Reshaping a minibinder against GreA

A phenylalanine in a target loop, with its backbone available for hydrogen bonding, marked this site on the bacterial transcription elongation factor GreA. Around it lay hydrophobic side chains, lysines and a glutamine-bearing strand. All structures and binding effects here were computed, and none has been tested experimentally.

Target sequence: MEKVPMTLRGEQMLRTELERLLKLRPQISEAIAEARELGDLKENAEYHAAREEQGICEAQIRDIEYKLSVAQVIDVTKMENTGKVIFGSTVTLIDVDTDEEKTYQIVGDDEADIKAGRISVSSPIARGLIGKMEGDEVAIQTPGGAKDFEIDRVEYI

Starting binder, 66 residues: GESEADMSLVERAEEYMEENPELFIDGYDPSELVAFLRALGYINDDEEISDDDLDEAARLYKQQQQ

The two are predicted to dock like this:
């Protein structure tokens, strides 16, 4: 089974949500039991709603458990920063043509949030950056064509 | 030797793990080390890994287990 990289924050967020769902599970079971004890019409509608909620909750639990089971959690703060761009690192880029600065953290697919500066490891930008060194110039494929960037700073924060 | 530098990445990882058994937990397989190396940028689609890269990755992997 192939492992999928995940940041420490990503793991912690999934474990917190899993804990919430596991605590919700017995509450849904109690709702199902109560629905069966109500009158015919009320019991039918409430029973089906509670069973639907149970199905959603169980599917979410299975999904998170799967993601955690295949996760390779990488904590860059435990690594010596040699200037190499790796999963979880934070990279400041300078557009060679415009001198604009952009800072991104390379994260797992489920952790991406462009507004917060987090890009997926599978994105074209991240794929062009992984393995490069601070100070390198890189050409990155974008929908608008290849763009040249200088890697100004790599941080393991 | 008759072995060439064309050994697959998984085969190289397996050989390295056999030489360094104290670095790995039971049930960890060579493909997991290869995935770790990719996440850390030691290999790309077309490059082979060096022994130095394997040594560094194994050391970092052990640190992550703590």

Substitutions were all in the binder; residues in three-letter form are the target's unless labelled otherwise. Initially, the binder's second helix lay against Lys3, Gln72, Ile74, Ile86 and that phenylalanine, Phe87, while its third reached Ile74, Asp75 and Met79.

Trial 1 changed glutamate 32 to tyrosine and glutamine 66 to glutamate. The glutamate had rested against Lys3 in the second helix, and the terminal glutamine had grazed Lys78. The variant was likely on par with the running best, still the starting design. The tyrosine added contact with Gln72, perhaps offset by binder Phe36 losing its backbone hydrogen bond there.

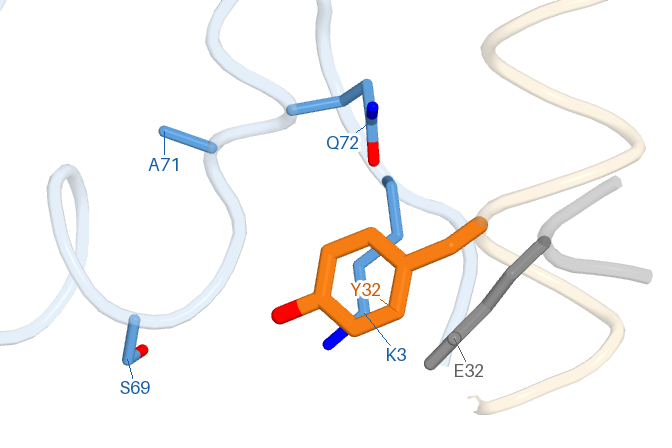
Glutamate 32 to tyrosine near Lys3 and Gln72, with the old side chain gray, the new one orange and target residues blue. In every panel, a dashed line is a polar contact in that particular model; the discussion ignores those that don't recur across predictions.

Trial 2 changed tyrosine 28 to glutamine, at a loop position without lasting target contact, and glutamine 66 to tyrosine, beside Lys78. Predicted binding was a tie with the running best. Neither new side chain engaged the target any further.

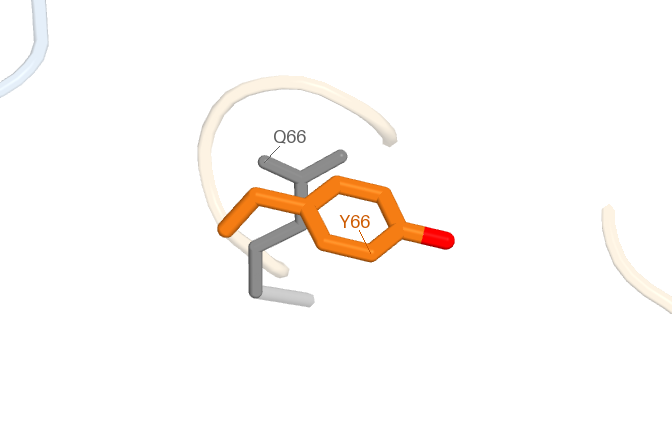
Glutamine 66 to tyrosine, with no target residue close enough to draw.

Trial 3 changed leucine 37 to alanine and glutamine 64 to asparagine. The leucine had no regular target partner; the glutamine, in the third helix, had touched Ile74, Asp75 and Met79 and hydrogen-bonded to the Asp75 backbone. The predicted effect was favorable, and both were kept. The alanine stayed clear and the shorter asparagine only brushed Met79, so the contacts did not explain the gain.

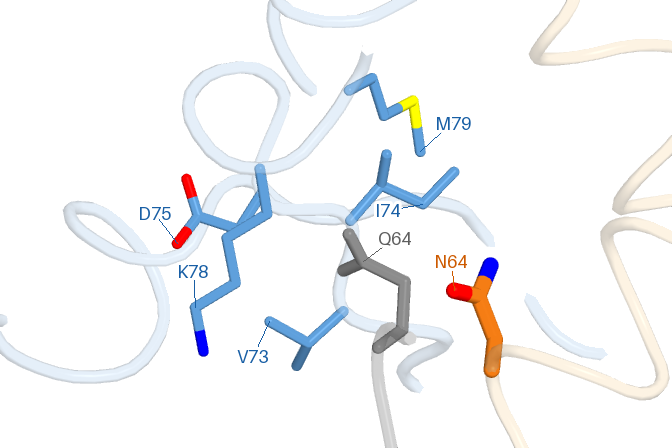
Glutamine 64 to asparagine near Ile74, Asp75 and Met79.

Trial 4 changed aspartate 29 to phenylalanine, glutamate 32 to arginine and glycine 41 to aspartate. Position 29 had been off the interface, the glutamate had touched Lys3 and bonded to Gln72 through its backbone, and the glycine, just past the second helix, had skimmed Lys84, Ile130 and Gly131. With these in place, predicted binding fell. The new aspartate formed a salt bridge with Lys84, but the binder shifted and the arginine lost touch with the target.

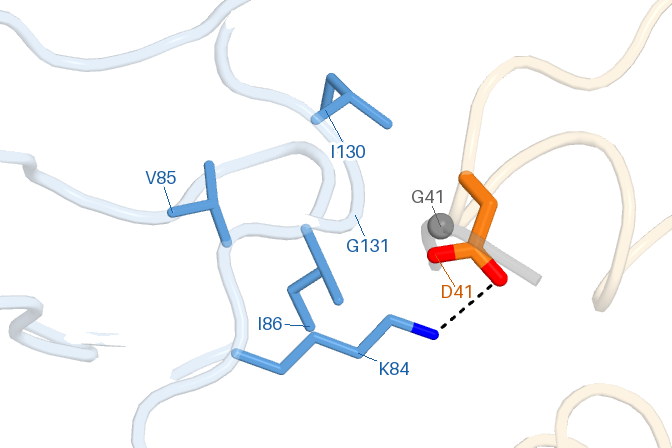
Glycine 41 to aspartate near Lys84, Ile130 and Gly131.

Trial 5 changed leucine 40 to methionine, glycine 41 to tryptophan and asparagine 64 to tyrosine. The leucine had nestled against Met79 and Ile86, its backbone bonded to Lys84; the others had made only light contacts. The prediction was a large loss of affinity. No reliable binding arrangement emerged, possibly because the added bulk crowded the interface.

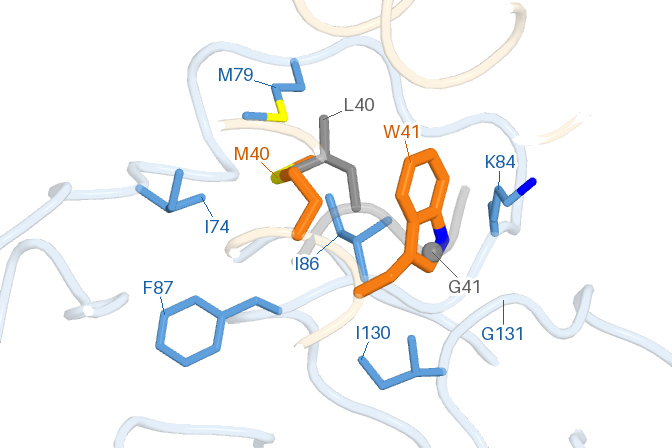
Leucine 40 to methionine and glycine 41 to tryptophan near Met79, Lys84 and Ile86.

Trial 6 changed glycine 41 to aspartate alone, next to Lys84, Ile130 and Gly131. This was likely a far poorer binder than the running best, and it could not be placed convincingly on the target. The loop may have needed glycine's small size or backbone freedom more than a charge to pair with the lysine.

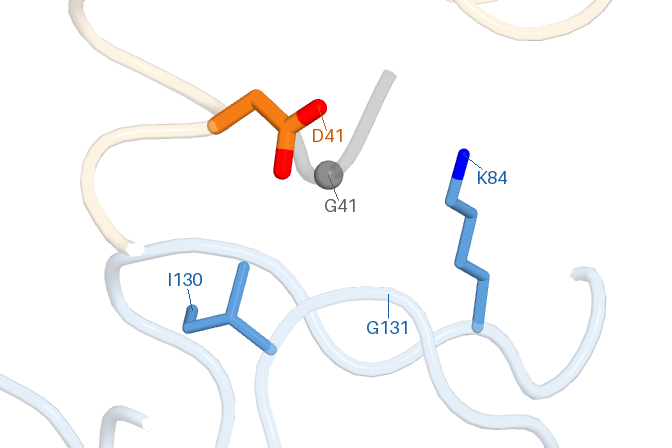
Glycine 41 to aspartate beside Lys84, Ile130 and Gly131.

Trial 7 changed glutamate 32 to arginine, beside Lys3 and Gln72, and arginine 38 to tyrosine, where the second helix had brushed Ile130. The predicted advantage went to the running best. The new arginine bonded to the Ser69 and Ala71 backbones but put positive charge near Lys3, a plausible cost. The tyrosine only grazed Arg127 and Ile130, and binder Phe36 lost its bond to Gln72.

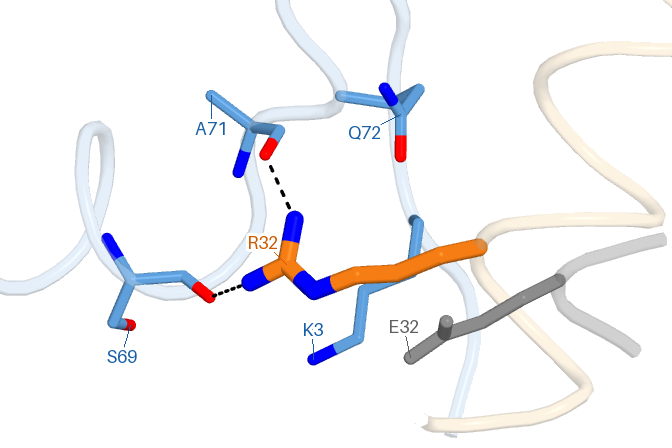
Glutamate 32 to arginine near Lys3, Ser69, Ala71 and Gln72.

Trial 8 changed phenylalanine 36 to serine and leucine 40 to valine. The phenylalanine had lain against Gln72, with a backbone bond to it, and the leucine against Met79 and Ile86. The modelled effect was strongly unfavorable, leaving no dependable complex. Shrinking both probably removed too much hydrophobic surface from one helical face.

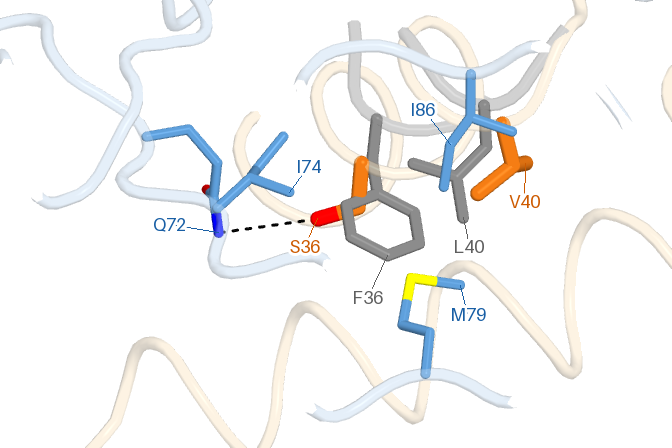
Leucine 40 to valine and phenylalanine 36 to serine near Gln72, Ile74, Met79 and Ile86.

Trial 9 changed glycine 41 to threonine, at the light contact with Lys84, Ile130 and Gly131. With it in place, computed binding dropped. The threonine grazed only Ile130, and the binder moved, gaining some contacts but losing the backbone bonds from its Glu32 and Phe36 to Gln72. Even a modest neutral side chain seemed to fit badly here.

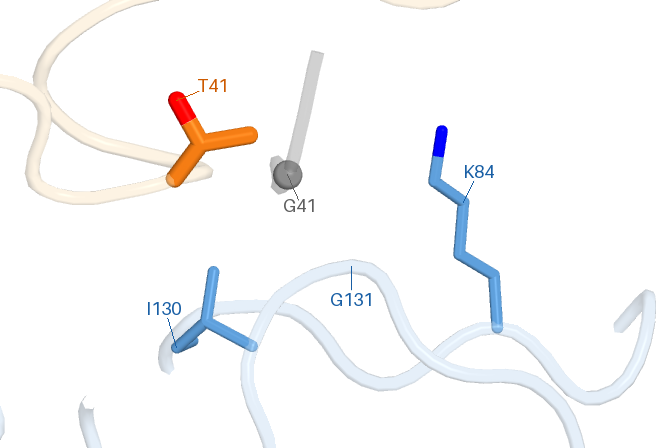
Glycine 41 to threonine near Lys84, Ile130 and Gly131.

Trial 10 changed phenylalanine 36 to glutamine, arginine 38 to isoleucine and leucine 40 to alanine, whose old partners included Gln72, Ile130 and Ile86 respectively. A large loss of affinity was predicted. The model found no trustworthy placement, again consistent with a need for hydrophobic bulk at 36, 40 or both.

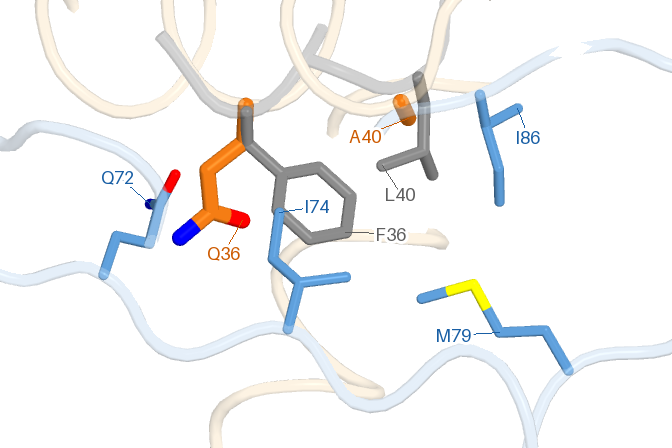
Leucine 40 to alanine and phenylalanine 36 to glutamine, laid onto the earlier pose near Gln72, Ile74, Met79 and Ile86.

Trial 11 changed leucine 40 to isoleucine and asparagine 64 to methionine; both had touched Met79, the asparagine only faintly. The variant was likely a poorer binder than the running best. The isoleucine kept Ile86 and the methionine reached Ile74, but the Met79 contacts and the Lys84 bond disappeared, as did the packing of binder Phe36 against Gln72. Either substitution could have been responsible.

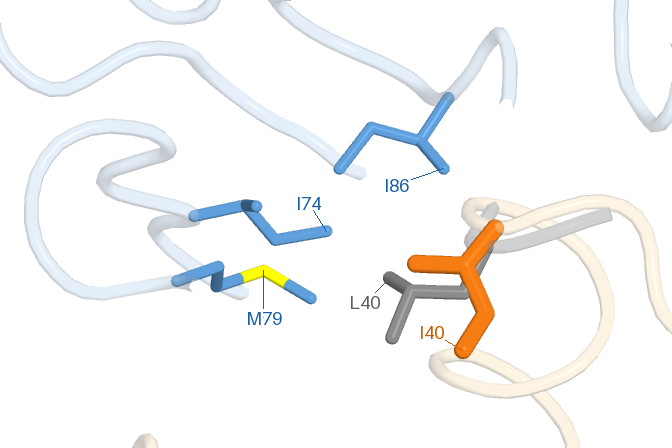
Leucine 40 to isoleucine near Ile74, Met79 and Ile86.

Trial 12 changed tyrosine 61 to glutamate in the third helix, where the ring had just reached Gln72. The running best held a large predicted advantage, and the variant had no credible docked position. So faint a contact could hardly explain this; the ring may have supported the binder's own fold.

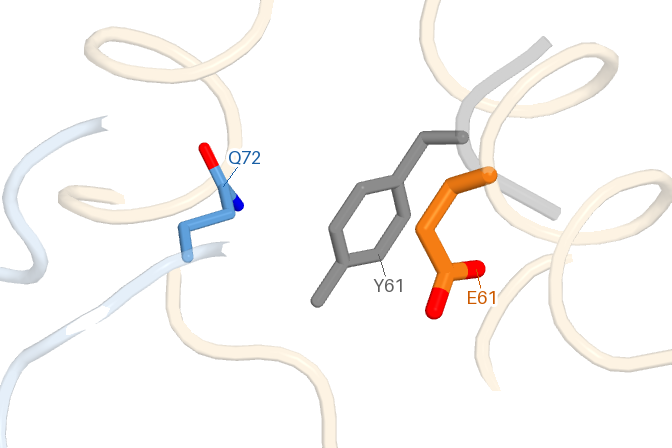
Tyrosine 61 to glutamate, laid onto the earlier pose near Gln72.

Trial 13 changed aspartate 29 to tyrosine, away from the target, phenylalanine 36 to glutamate, against Gln72, and leucine 40 to isoleucine, against Met79 and Ile86. The computed effect was very unfavorable, with no well-defined complex. Replacing the ring with a charge was a plausible cause, though it was not tested alone.

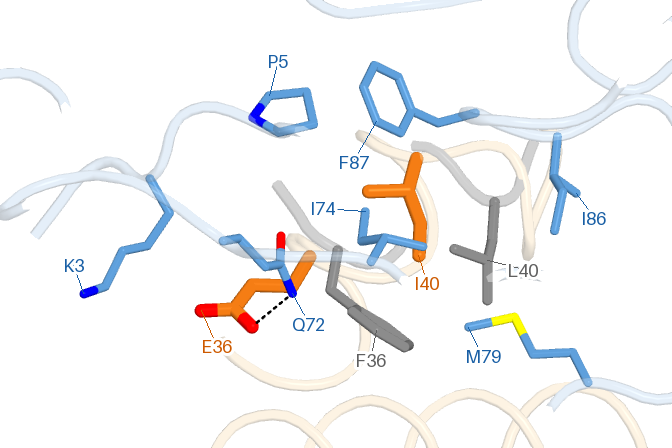
Leucine 40 to isoleucine and phenylalanine 36 to glutamate near Gln72, Ile74, Met79 and Ile86.

Trial 14 changed glutamate 19 to alanine in the first helix, which had no persistent target contact at that position. With it in place, predicted binding rose, and it was carried forward. The alanine stayed off the target, but binder Leu40 gained contact with Ile74. The effect was presumably indirect, perhaps through alanine's preference for helices.

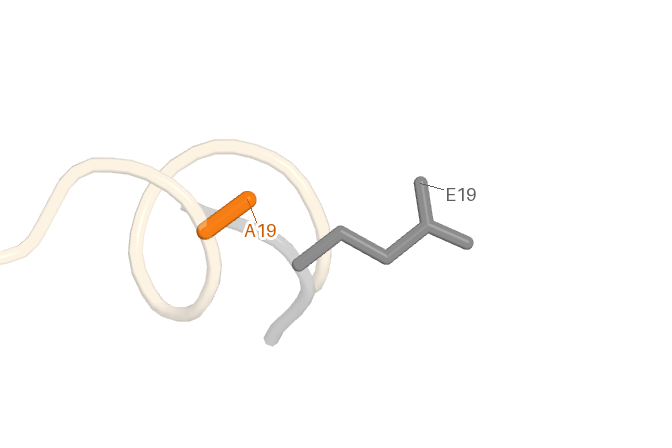
Glutamate 19 to alanine, with no target residue close enough to draw.

Trial 15 changed alanine 39 to aspartate in the second helix. The alanine had sat against Pro5 and Phe87, sharing a backbone-to-backbone hydrogen bond with the latter. The predicted outcome was a large loss of affinity. That bond and the Pro5 contact survived, but packing against Phe87 went, as did that of binder Ala35 against Lys3. Burying a charge among nonpolar side chains was probably costly.

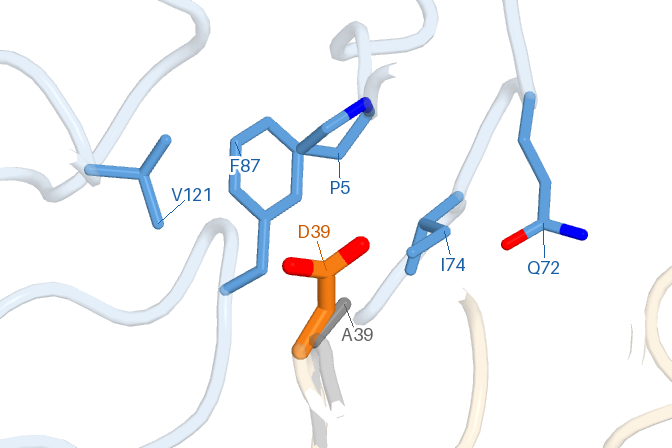
Alanine 39 to aspartate near Pro5, Gln72 and Phe87.

Trial 16 changed alanine 35 to threonine, alanine 39 to asparagine and leucine 40 to isoleucine. The first had touched Glu2 and Lys3, the second Pro5 and Phe87, and the third Ile74, Met79, Ile86 and Lys84. This was likely a better binder, and it became the running best. The asparagine hydrogen-bonded to Gln72 and the Lys3 backbone, while the isoleucine met Ile74 and took over the Phe87 backbone bond. The threonine made only light contacts, binder Tyr42 settled against Lys84 and Ile86, and binder Glu32 and Phe36 lost their bonds to Gln72. A neutral amide can donate hydrogen bonds that aspartate cannot, which may have helped, but the credit belonged to the set.

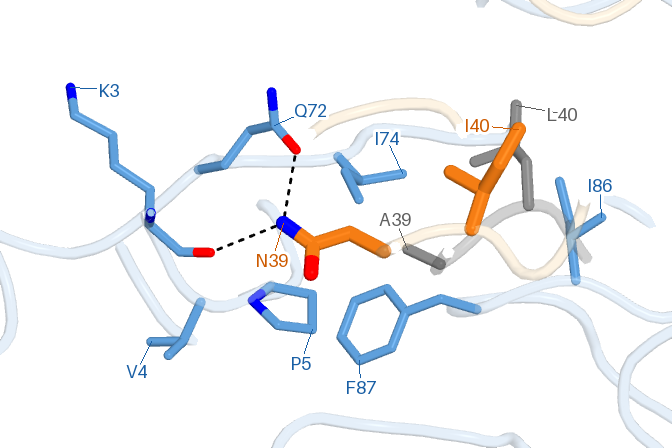
Alanine 39 to asparagine and leucine 40 to isoleucine near Lys3, Gln72, Ile74 and Phe87.

Trial 17 changed leucine 60 to arginine in the third helix, where the leucine had leaned on Met79. The predicted advantage went to the variant, which was kept. The arginine retained Met79, lay against Tyr156 and hydrogen-bonded to Tyr156, Thr82 and the Glu80 backbone, while binder Glu56 let go of Thr82. Its long stem apparently preserved the packing as its tip reached polar partners.

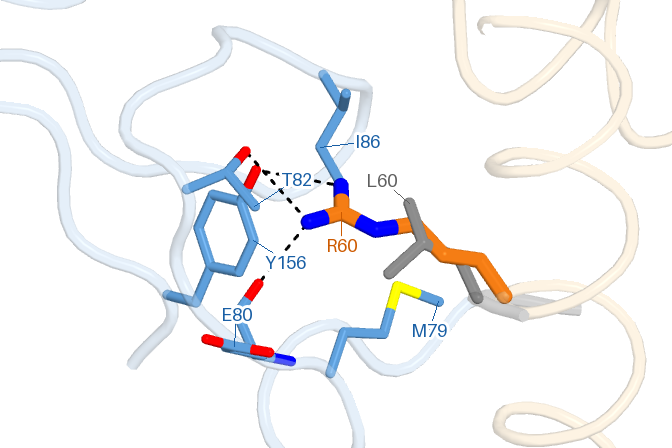
Leucine 60 to arginine near Met79, Glu80, Thr82 and Tyr156.

Trial 18 changed isoleucine 25 to proline, tyrosine 28 to glutamine and serine 50 to proline, all in loops without sustained target contact. The predicted effect was favorable, and all were retained. None engaged the target, and binder Thr35 lost a hydrogen bond to Glu2, so contacts offered no explanation. The prolines may have stiffened the loops.

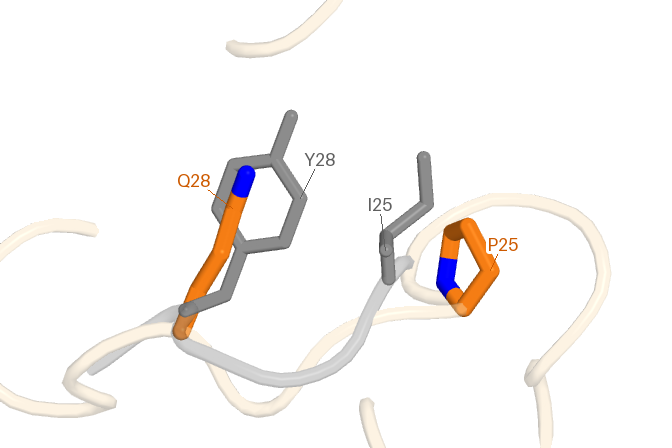
Isoleucine 25 to proline and tyrosine 28 to glutamine, with the old binder laid onto the new pose and no target residue close enough to draw.

That design was the best overall, with a confidently modelled interface and far better predicted binding than the start.

Final binder: GESEADMSLVERAEEYMEANPELFPDGQDPSELVTFARNIGYINDDEEIPDDDLDEAARRYKQNQQ

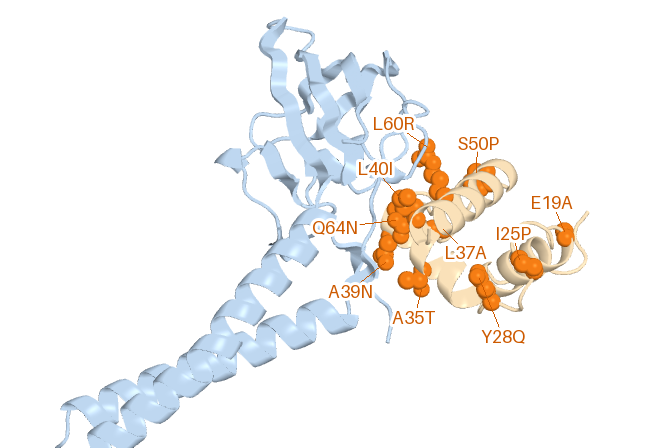
The final complex, with the target pale blue, the binder pale orange and side chains that differ from the start as orange spheres.

Taken together, the predictions favored a hydrophobic center on the binder's second helix: an aromatic ring at 36 against Gln72 and Ile74, and a leucine-sized side chain at 40 against Ile74, Met79 and Ile86, with a backbone bond to Phe87. Isoleucine served there when accompanied by threonine at 35 and asparagine at 39, the latter bonding to Gln72 and the Lys3 backbone. Around that center they favored arginine at 60, spanning Met79 to Thr82 and Tyr156. The final model also used binder Tyr42 against Lys84 and Ile86, binder Asn64 against the Val73 and Asp75 backbones, and salt bridges from binder Arg38 to Glu2 and binder Asp45 to Arg127, though none of these contacts was tested in isolation.

The predictions argued against replacing glycine at 41 or putting an acid at 39 or 61. Less directly, since other substitutions came along, they discouraged small or polar residues at 36, smaller ones at 40, and positive charge at 32 beside Lys3.